Q: The target is a DNA/RNA-binding protein from Flaumdravirus, and the binder is a 67-residue minibinder.
Target sequence: MKSKIHGVGINDCTYEAYKGKNCICPYFHAWKGLLSRHIAKGVPVAEEWLTFSTFKGWMETQDWEGKELDKDLLGHYTIGYTPATCCFLPKEVNIFMQDRRKSKSGLPIGVSMSRQGKFKAYADSFGVGNYLGTFNTKEEAHNSWRLFKNTHAHKLADRLESEGYSQIVCNGLRTKYNGESYEPLQML
Starting binder sequence: SEVRRLVKEIEEVMKRIMKETDKDEIERLMEELRRLMFRLFQKTTDSEIVYDIYQRYRRVINAKRNQ

Computed backbone of the complex, before any changes:
């Protein structure tokens, strides 16, 4: 008899996924994580992935060990969890892609205003903030941030390519910052 | 096929968004576009289709961010 997880997931697991309170199954752990985000934040999940065995079947085809499930590189963060948008990435890549979008003034990513009314650009590189310059317009400052991100995304893609990651993943990195806007749809 | 039909529907919604000037209608069409993108991405993993339509989706989002 199959039970629901969070009222939506169909748990058709045929083995023990837990040892006590500890989830010991990586497939079940990942599946619960995406269901939790679906319920708590409304992130869409492919209908077939609401059934555990279907999600597990997909995850078994992925190089998942030691990596984190990502839905944002291949399919923009607004889409959700689907076989077309999901891949497993090193934590380092996820950290790199955590673009700070918390601006109270509506300024573009990586841009803050100086006391003189000019625009400063900053970009994070592996946990260290980098001052990129001060500019007359927010567009110029944001372009500086984007160029920095794009240069580093290409370096990261080259490294991943040498490690055997698919061209889809590598090209996803190479195109993420190449001149398209990187602001969320709902951000002003 | 369903994939081709979804791609055509997405393209039509994108075209309407690019012509639209009313902020509330743009938001409505953008939500419809997001739902169509999600449906498409459940039906295919063809990298040429997925990457092409994804890049066009990003351009529509950027073009219609009214500041």
């Amino acid at each position: 008899m199959k039970s629901k997880i969070h009222g939506v997931g169909i748990n058709d697991c045929t083995y023990e996924a837990y040892k006590g309170k500890n989830c010991i199954c990586p497939y079940f752990h990942a599946w619960k994580g995406l269901l939790s985000r679906h319920i708590a934040k409304g992130v869409p999940v492919a209908e077939e992935w609401l059934t555990f065995s279907t999600f597990k079947g997909w995850m078994e085809t992925q190089d998942w060990e030691g990596k984190e499930l990502d839905k944002d590189l291949l399919g923009h963060y607004t889409i959700g969890y689907t076989p077309a948008t999901c891949c497993f990435l090193p934590k380092e890549v996820n950290i790199f892609m955590q673009d700070r979008r918390k601006s109270k003034s509506g300024l573009p990513i990586g841009v803050s205003m100086s006391r003189q009314g000019k625009f400063k650009a900053y970009a994070d590189s592996f946990g260290v903030g980098n001052y990129l310059g001060t500019f007359n317009t927010k567009e110029e400052a944001h372009n500086s941030w984007r160029l920095f991100k794009n240069t580093h995304a290409h370096k990261l893609a080259d490294r991943l390519e040498s490690e055997g990651y698919s061209q889809i993943v590598c090209n996803g990195l190479r195109t993420k910052y190449n001149g398209e806007s990187y602001e969320p749809l709902q951000m002003l | 096929s369903e994939v081709r039909r979804l791609v055509k529907e997405i393209e039509e919604v994108m075209k309407r968004i690019m012509k639209e000037t009313d902020k509330d209608e743009i938001e409505r069409l953008m939500e419809e576009l997001r739902r169509l993108m999600f449906r498409l991405f459940q039906k295919t993993t063809d990298s040429e289709i997925v990457y092409d339509i994804y890049q066009r989706y990003r351009r529509v989002i950027n073009a219609k961010r009214n500041q």
Structures here are modelled, and whether a replacement strengthens, weakens or preserves binding is likewise computed, never measured. The first variant is Y54→M + I61→K, both on the binder's helix 3. Y54 lies against the target's L74, G75 and H76, and I61 against its H76. Good idea or bad idea for binding?

A: Good idea; predicted affinity rises by a large margin, and both replacements are carried forward. M54 keeps G75 and H76, gives up L74 and gains the target's I79, while K61 makes only slight contact with H76 and T78. The binder also settles in a somewhat different position. A nonpolar side chain beside I79 probably helps, but the two changes came together, so neither earns sole credit.

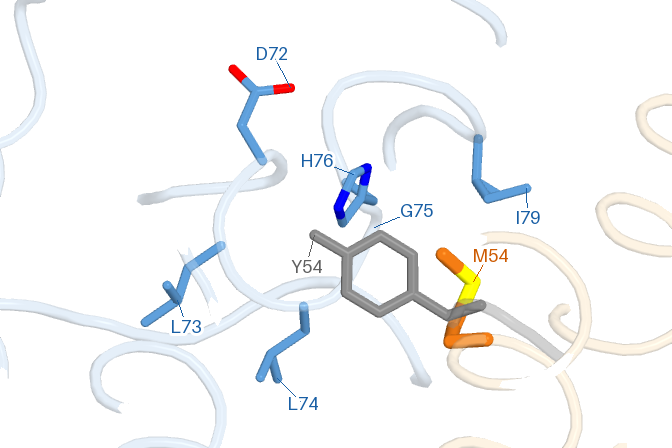
Y54→M beside the target's G75, H76 and I79, with the old side chain in gray, the new one in orange and the target's residues in blue. Only one of the repeated predictions is pictured each time, with dashes for its possible hydrogen bonds; the discussion ignores those that don't recur across predictions.

Q: Next, on helix 2: M37 packs against the target's I79, and Q42 sits on its A46 while its side chain hydrogen-bonds to the backbone of E47. What happens to affinity for the target when M37→K + Q42→S is introduced?

A: Predicted affinity falls sharply, and the current lead stays. The model finds no arrangement it trusts, so there are no new contacts to read. One likely problem is that K37 puts a charge where a nonpolar side chain met I79. S42 is also shorter than Q42, and the pair can't be separated.

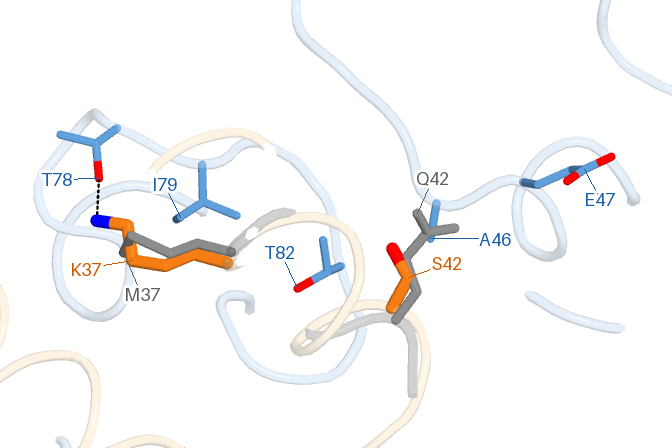
M37→K and Q42→S, drawn with the target's A46, E47 and I79.

Q: Take Q42→T + Y51→L. Q42 has the same A46 and E47 contacts as before; Y51, on helix 3, has no steady contact with the target. Would this variant bind better or worse than the current lead?

A: Much worse, by prediction, so the lead is unchanged. T42 still touches the target's A46 but loses the hydrogen bond to E47, and L51 only grazes L74, N171 and G172. F41 gains a hydrogen bond from its own backbone to T82, which evidently doesn't make up the difference. Losing the bond to E47 is a plausible cause, though L51 may share the blame.

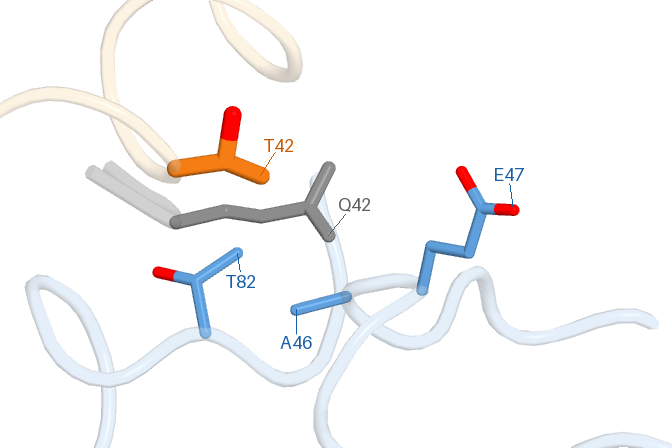
Q42→T near the target's A46, E47 and T82.

Q: Now position 42 by itself: Q42→Y, again replacing the side chain that rests on the target's A46 and bonds to the backbone of E47. Is this a worse binder than the current lead?

A: Yes, it is predicted to bind far worse, and Q42 stays. The modelled complex has no dependable arrangement. Because nothing else changed, the loss belongs to this replacement. Y is bulkier and aromatic, and probably can't stand in for Q's compact amide here.

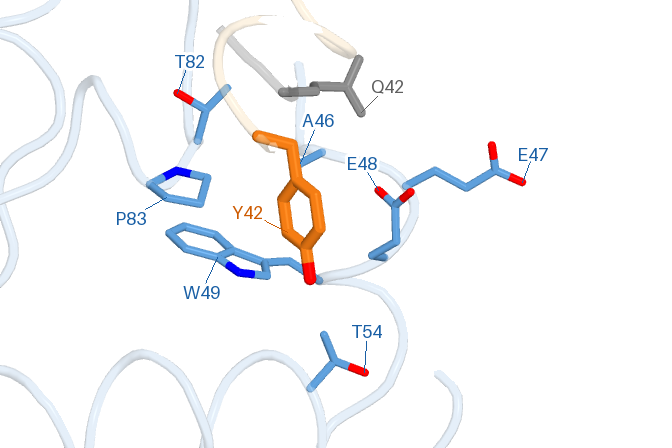
Q42→Y near the target's A46, E47 and T82.

Q: R59→A, on helix 3: good idea or bad idea for binding? R59 makes only light contact with the target's Y182.

A: Bad idea; predicted binding drops, and R59 is kept. A59 has no steady contact, and the binder shifts. F41's backbone now bonds to the target's T82 and R58 bonds to the backbone of G75, but M54 loses I79, Y57 loses T78 and R58 no longer packs on H76. The positive charge of R59 may matter more than its light contact suggests.

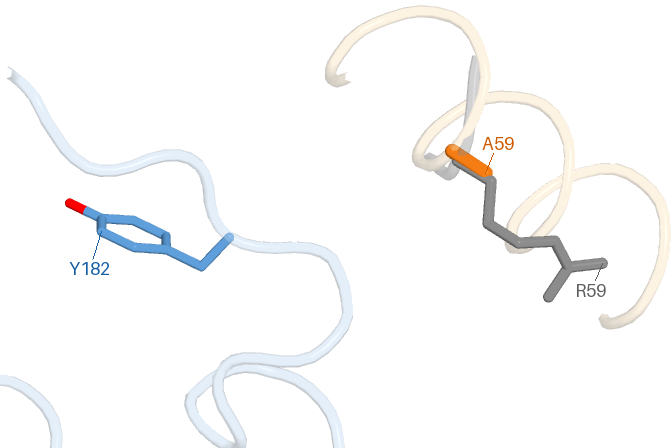
R59→A beside the target's Y182.

Q: What happens to affinity when Q42→L + Y51→D goes into the binder? Q42 still holds the target's A46 and E47, and Y51 still has no steady partner.

A: Predicted affinity falls by a large margin, so neither replacement is kept. L42 packs on the target's A46 and T82 but can't hydrogen-bond to E47, and D51 barely reaches I168. More nonpolar contact at position 42 doesn't rescue the variant, perhaps because the polar partner at E47 is lost. D51 adds a negative charge whose share is unknown.

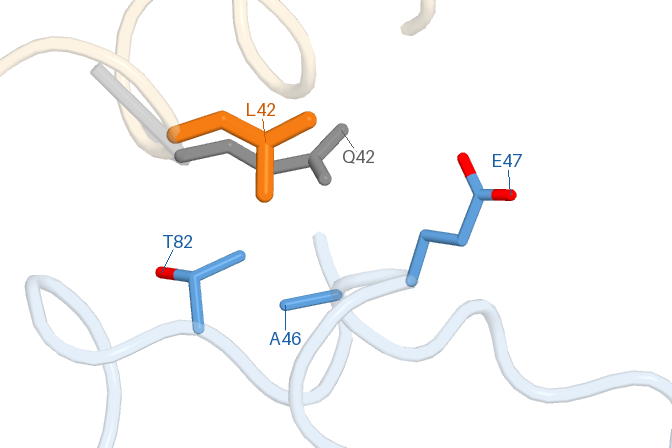
Q42→L near the target's A46, E47 and T82.

Q: Back to position 59, where R59 lightly touches the target's Y182. Would the R59→M variant bind better or worse than the current lead?

A: Worse, according to the predictions, and R59 remains. M59 trades the light touch on Y182 for an equally light one on S181. M is fairly long but uncharged, so the result again fits a role for the positive charge, although such small contacts don't settle the matter.

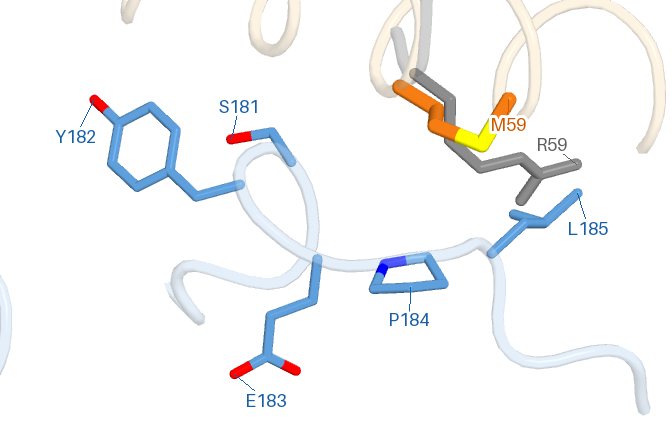
R59→M near the target's S181 and Y182.

Q: Q42→T + Y51→F pairs T42 with an aromatic residue at 51. Q42 starts on the target's A46 and E47, and Y51 has no steady contact. Is it a worse binder than the current lead?

A: Yes, the modelled binding is weaker, though not by the large margin seen with T42 and L51. The lead stands. F51 packs on the target's N171 and T175, Q55 bonds to T175, R34 reaches I79 and Y57 reaches H76. Against that, T42 loses E47, M54 loses I79, Y57 loses T78 and R58 no longer packs on H76, as the binder shifts. With T42 in both variants, F51 looks less harmful than L51, perhaps because it is aromatic like Y.

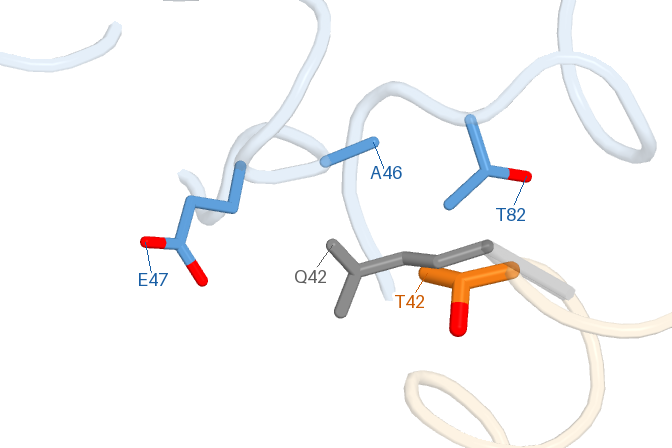
Q42→T near the target's A46, E47 and T82.

Q: F38→G, on helix 2: good idea or bad idea? F38 packs on the target's P44, V45, A46 and T82.

A: Bad idea; predicted binding drops steeply, and F38 stays. The model no longer gives a trustworthy arrangement. G has no side chain to cover this largely nonpolar patch, which is the likely reason. G also tends to loosen a helix.

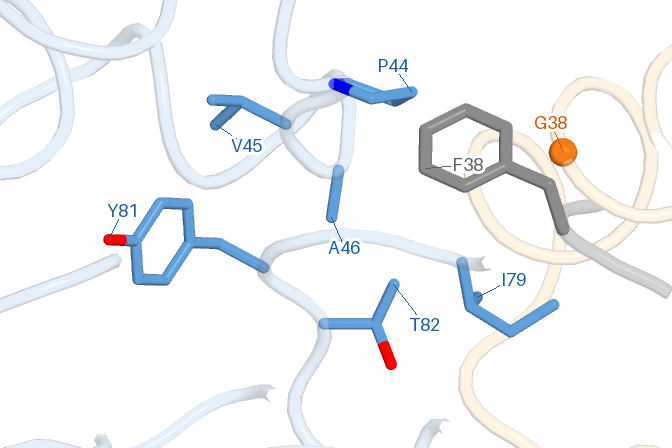
F38→G beside the target's P44, V45, A46 and T82.

Q: What does R59→I do to affinity? The starting point is the same light contact with the target's Y182.

A: Predicted affinity falls, and R59 is retained. I59 has no steady contact. R34 gains the target's I79, Y57 gains H76 and F41's backbone bonds to T82, while M54 loses I79, Y57 loses T78 and R58 no longer packs on H76. A, M and I all lack R's charge, and all three are predicted to weaken binding.

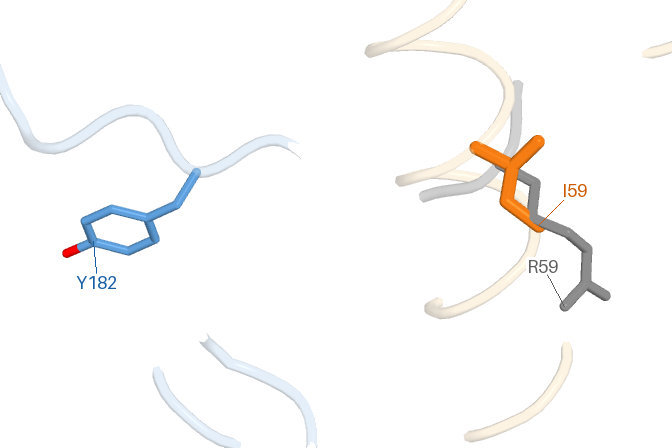
R59→I beside the target's Y182.

Q: M37→F keeps position 37 nonpolar but makes it aromatic. M37 packs on the target's I79. Would it bind better or worse than the current lead?

A: Worse, by prediction, so M37 stays for now. F37 still packs on I79, so the listed contacts don't explain the loss. The bulk of the aromatic ring may suit this spot poorly.

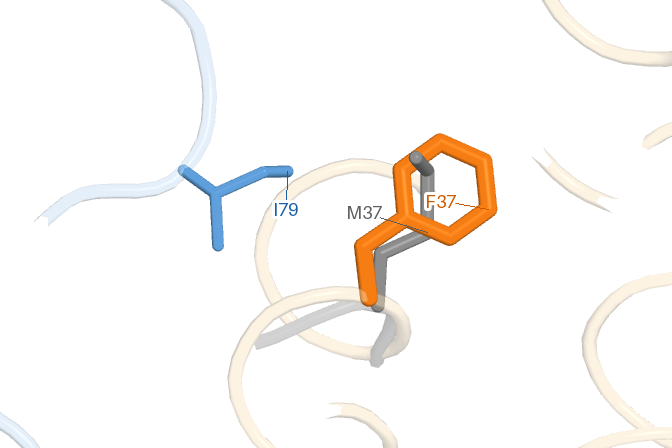
M37→F against the target's I79.

Q: D52→G + M54→R, both on helix 3: D52 has no steady contact, while M54 packs on the target's G75, H76 and I79. Is this a worse binder than the current lead?

A: Yes, far worse in the predictions, and both replacements are dropped. R54 touches only L74, G52 merely brushes L185, and Y57 swaps T78 for H76. A charged side chain is probably a poor substitute for M beside I79, though G52 may also disturb the helix.

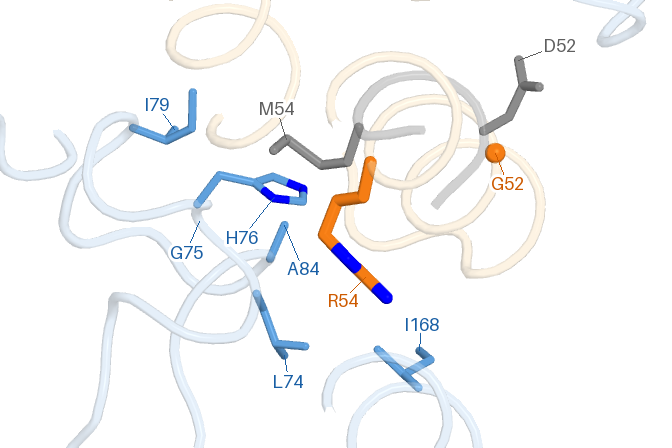
D52→G and M54→R near the target's L74, G75, H76 and I79.

Q: F41→W + N62→G: good idea or bad idea for binding? F41, on helix 2, packs on the target's I79, T82, A84 and T85. N62, on helix 3, hydrogen-bonds to the backbone of E180.

A: Bad idea; predicted binding drops by a large margin, and the lead is unchanged. No reliable arrangement emerges. W may be too large for F41's place, and G62 has no side chain to bond with E180, but the variant can't say which matters more.

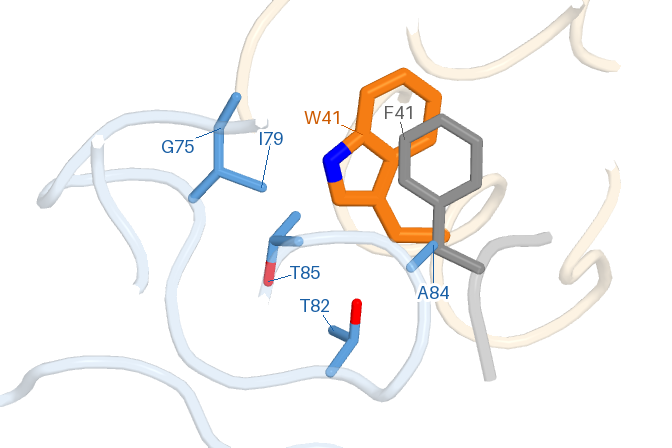
F41→W near the target's I79, T82, A84 and T85.

Q: What happens to affinity with F41→H + Q42→K? F41 covers the target's I79, T82, A84 and T85, and its neighbor Q42 holds A46 and E47.

A: Predicted affinity falls heavily, and neither is kept. The modelled arrangement is again unreliable. H is more polar than F, which probably suits this contact less well, and K42 replaces a neutral amide with a charge. Their effects remain entangled.

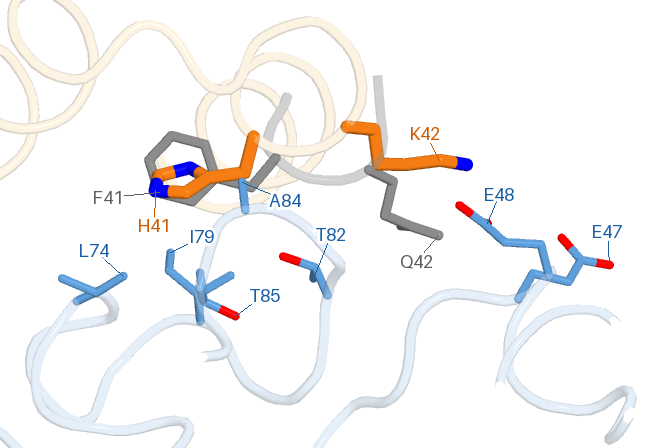
F41→H and Q42→K near the target's E47, I79, T82 and A84.

Q: R58→Y, on helix 3, replaces a side chain that packs on and hydrogen-bonds to the target's H76, and also bonds to the backbone of T175. Would it bind better or worse than the current lead?

A: Much worse, by prediction; R58 stays. The model offers no dependable arrangement. This is a single replacement, so the loss is its own. Y is uncharged and has fewer hydrogen-bonding groups than R, so it probably can't replace that whole set of contacts.

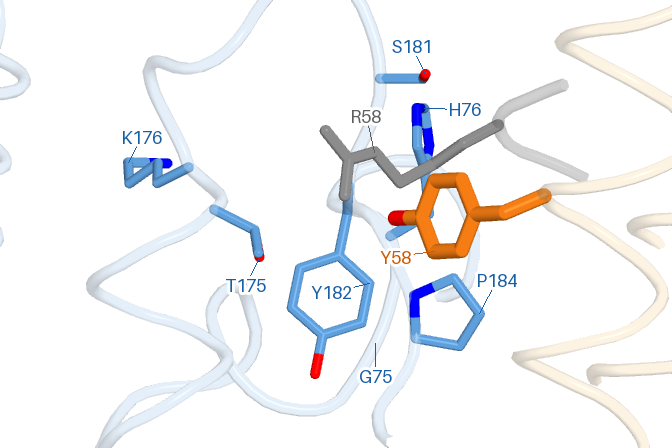
R58→Y near the target's H76 and T175.

Q: F41→Y + Q42→K keeps an aromatic ring at 41, facing the target's I79, T82, A84 and T85, and again replaces the Q42 that holds A46 and E47. Is it a worse binder than the current lead?

A: Yes, its predicted binding is far weaker, and the lead stands. No trustworthy arrangement appears. Y adds a polar hydroxyl to F's ring, which may be unwelcome here, but K42 is present too and could account for much of the loss.

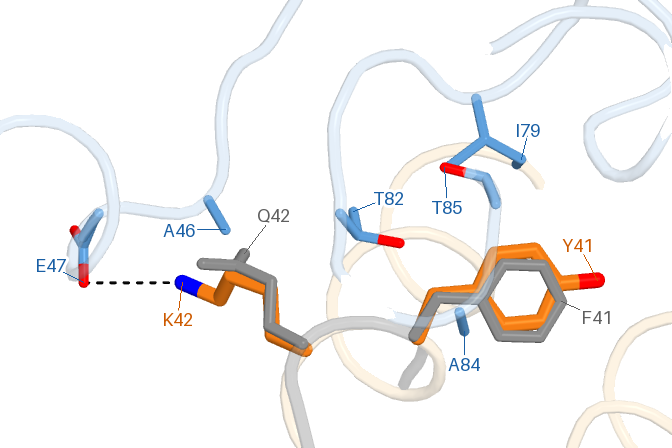
F41→Y and Q42→K near the target's A46, E47, T82 and A84.

Q: M37→I + N62→R: good idea or bad idea? M37 packs on the target's I79, and N62 bonds to the backbone of E180.

A: Good idea; predicted affinity rises, and both join the lead. I37 keeps I79. R62 bonds to the backbones of G179 and E180 and packs on E180, where opposite charges probably help. V50 gains I168, while F41 loses I79. The pair shares the credit.

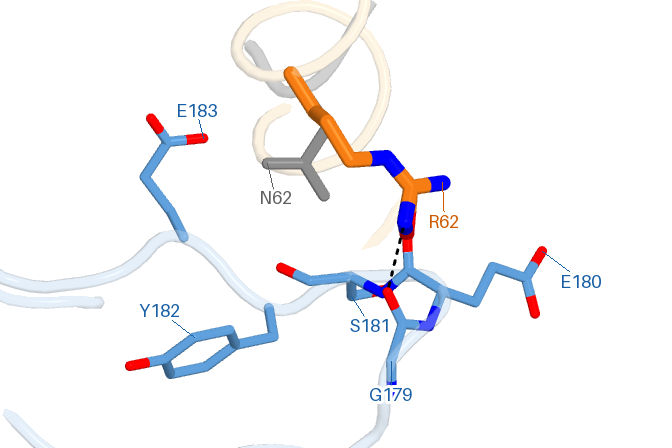
N62→R near the target's G179 and E180.

Q: What happens to affinity when Y57→F is introduced on helix 3? Y57 packs on the target's T78.

A: Predicted affinity rises, and F57 is carried forward. F57 only lightly touches T78 and I79. R58 gains a hydrogen bond to N178 but loses its contacts with S181, and R62 loses its bond to G179. These mixed changes don't clearly explain the gain; removing a polar hydroxyl near I79 may help.

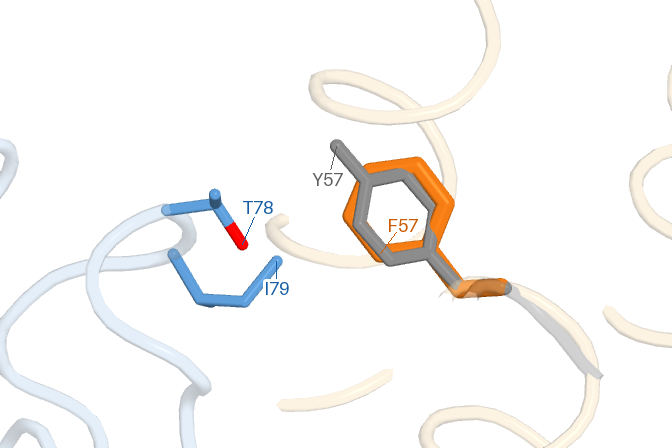
Y57→F beside the target's T78 and I79.

Q: Which design is the overall best?

A: The last one, carrying M37→I, Y54→M, Y57→F, I61→K and N62→R, with predicted binding far stronger than the start's.
Final binder sequence: SEVRRLVKEIEEVMKRIMKETDKDEIERLMEELRRLIFRLFQKTTDSEIVYDIMQRFRRVKRAKRNQ

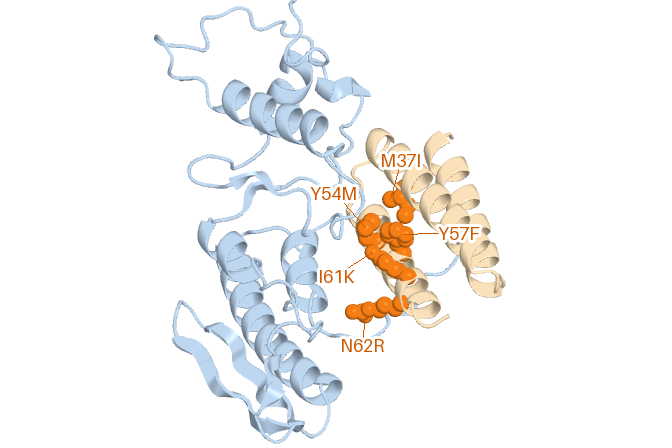
The whole final complex, with the target in pale blue, the binder in pale orange and the side chains that differ from the start as orange spheres.

Q: What does this target want from a binder?

A: The predictions favor a nonpolar face on helix 2. F38 covers the target's P44, V45, A46, I79 and T82, and shouldn't be stripped to G. F41 covers T82, A84 and T85; W, H and Y all appear in losing variants, but never alone. At 37, I or M is favored over F against I79, and K looks risky.

Q42 is best kept: it pairs contact on A46 with a hydrogen bond to E47's backbone. Y fails alone, while S, T, L and K fail only in company.

On helix 3, M54 suits G75, H76 and I79, and R there looks unwise. R58 should stay for H76 and its hydrogen bonds, and R59 should keep its charge, though its light contacts leave the reason uncertain. R62 suits the E180 region, F57 is favored over Y, and an aromatic residue at 51 seems safer than L. K61 arrived with M54, so its own value is unproven.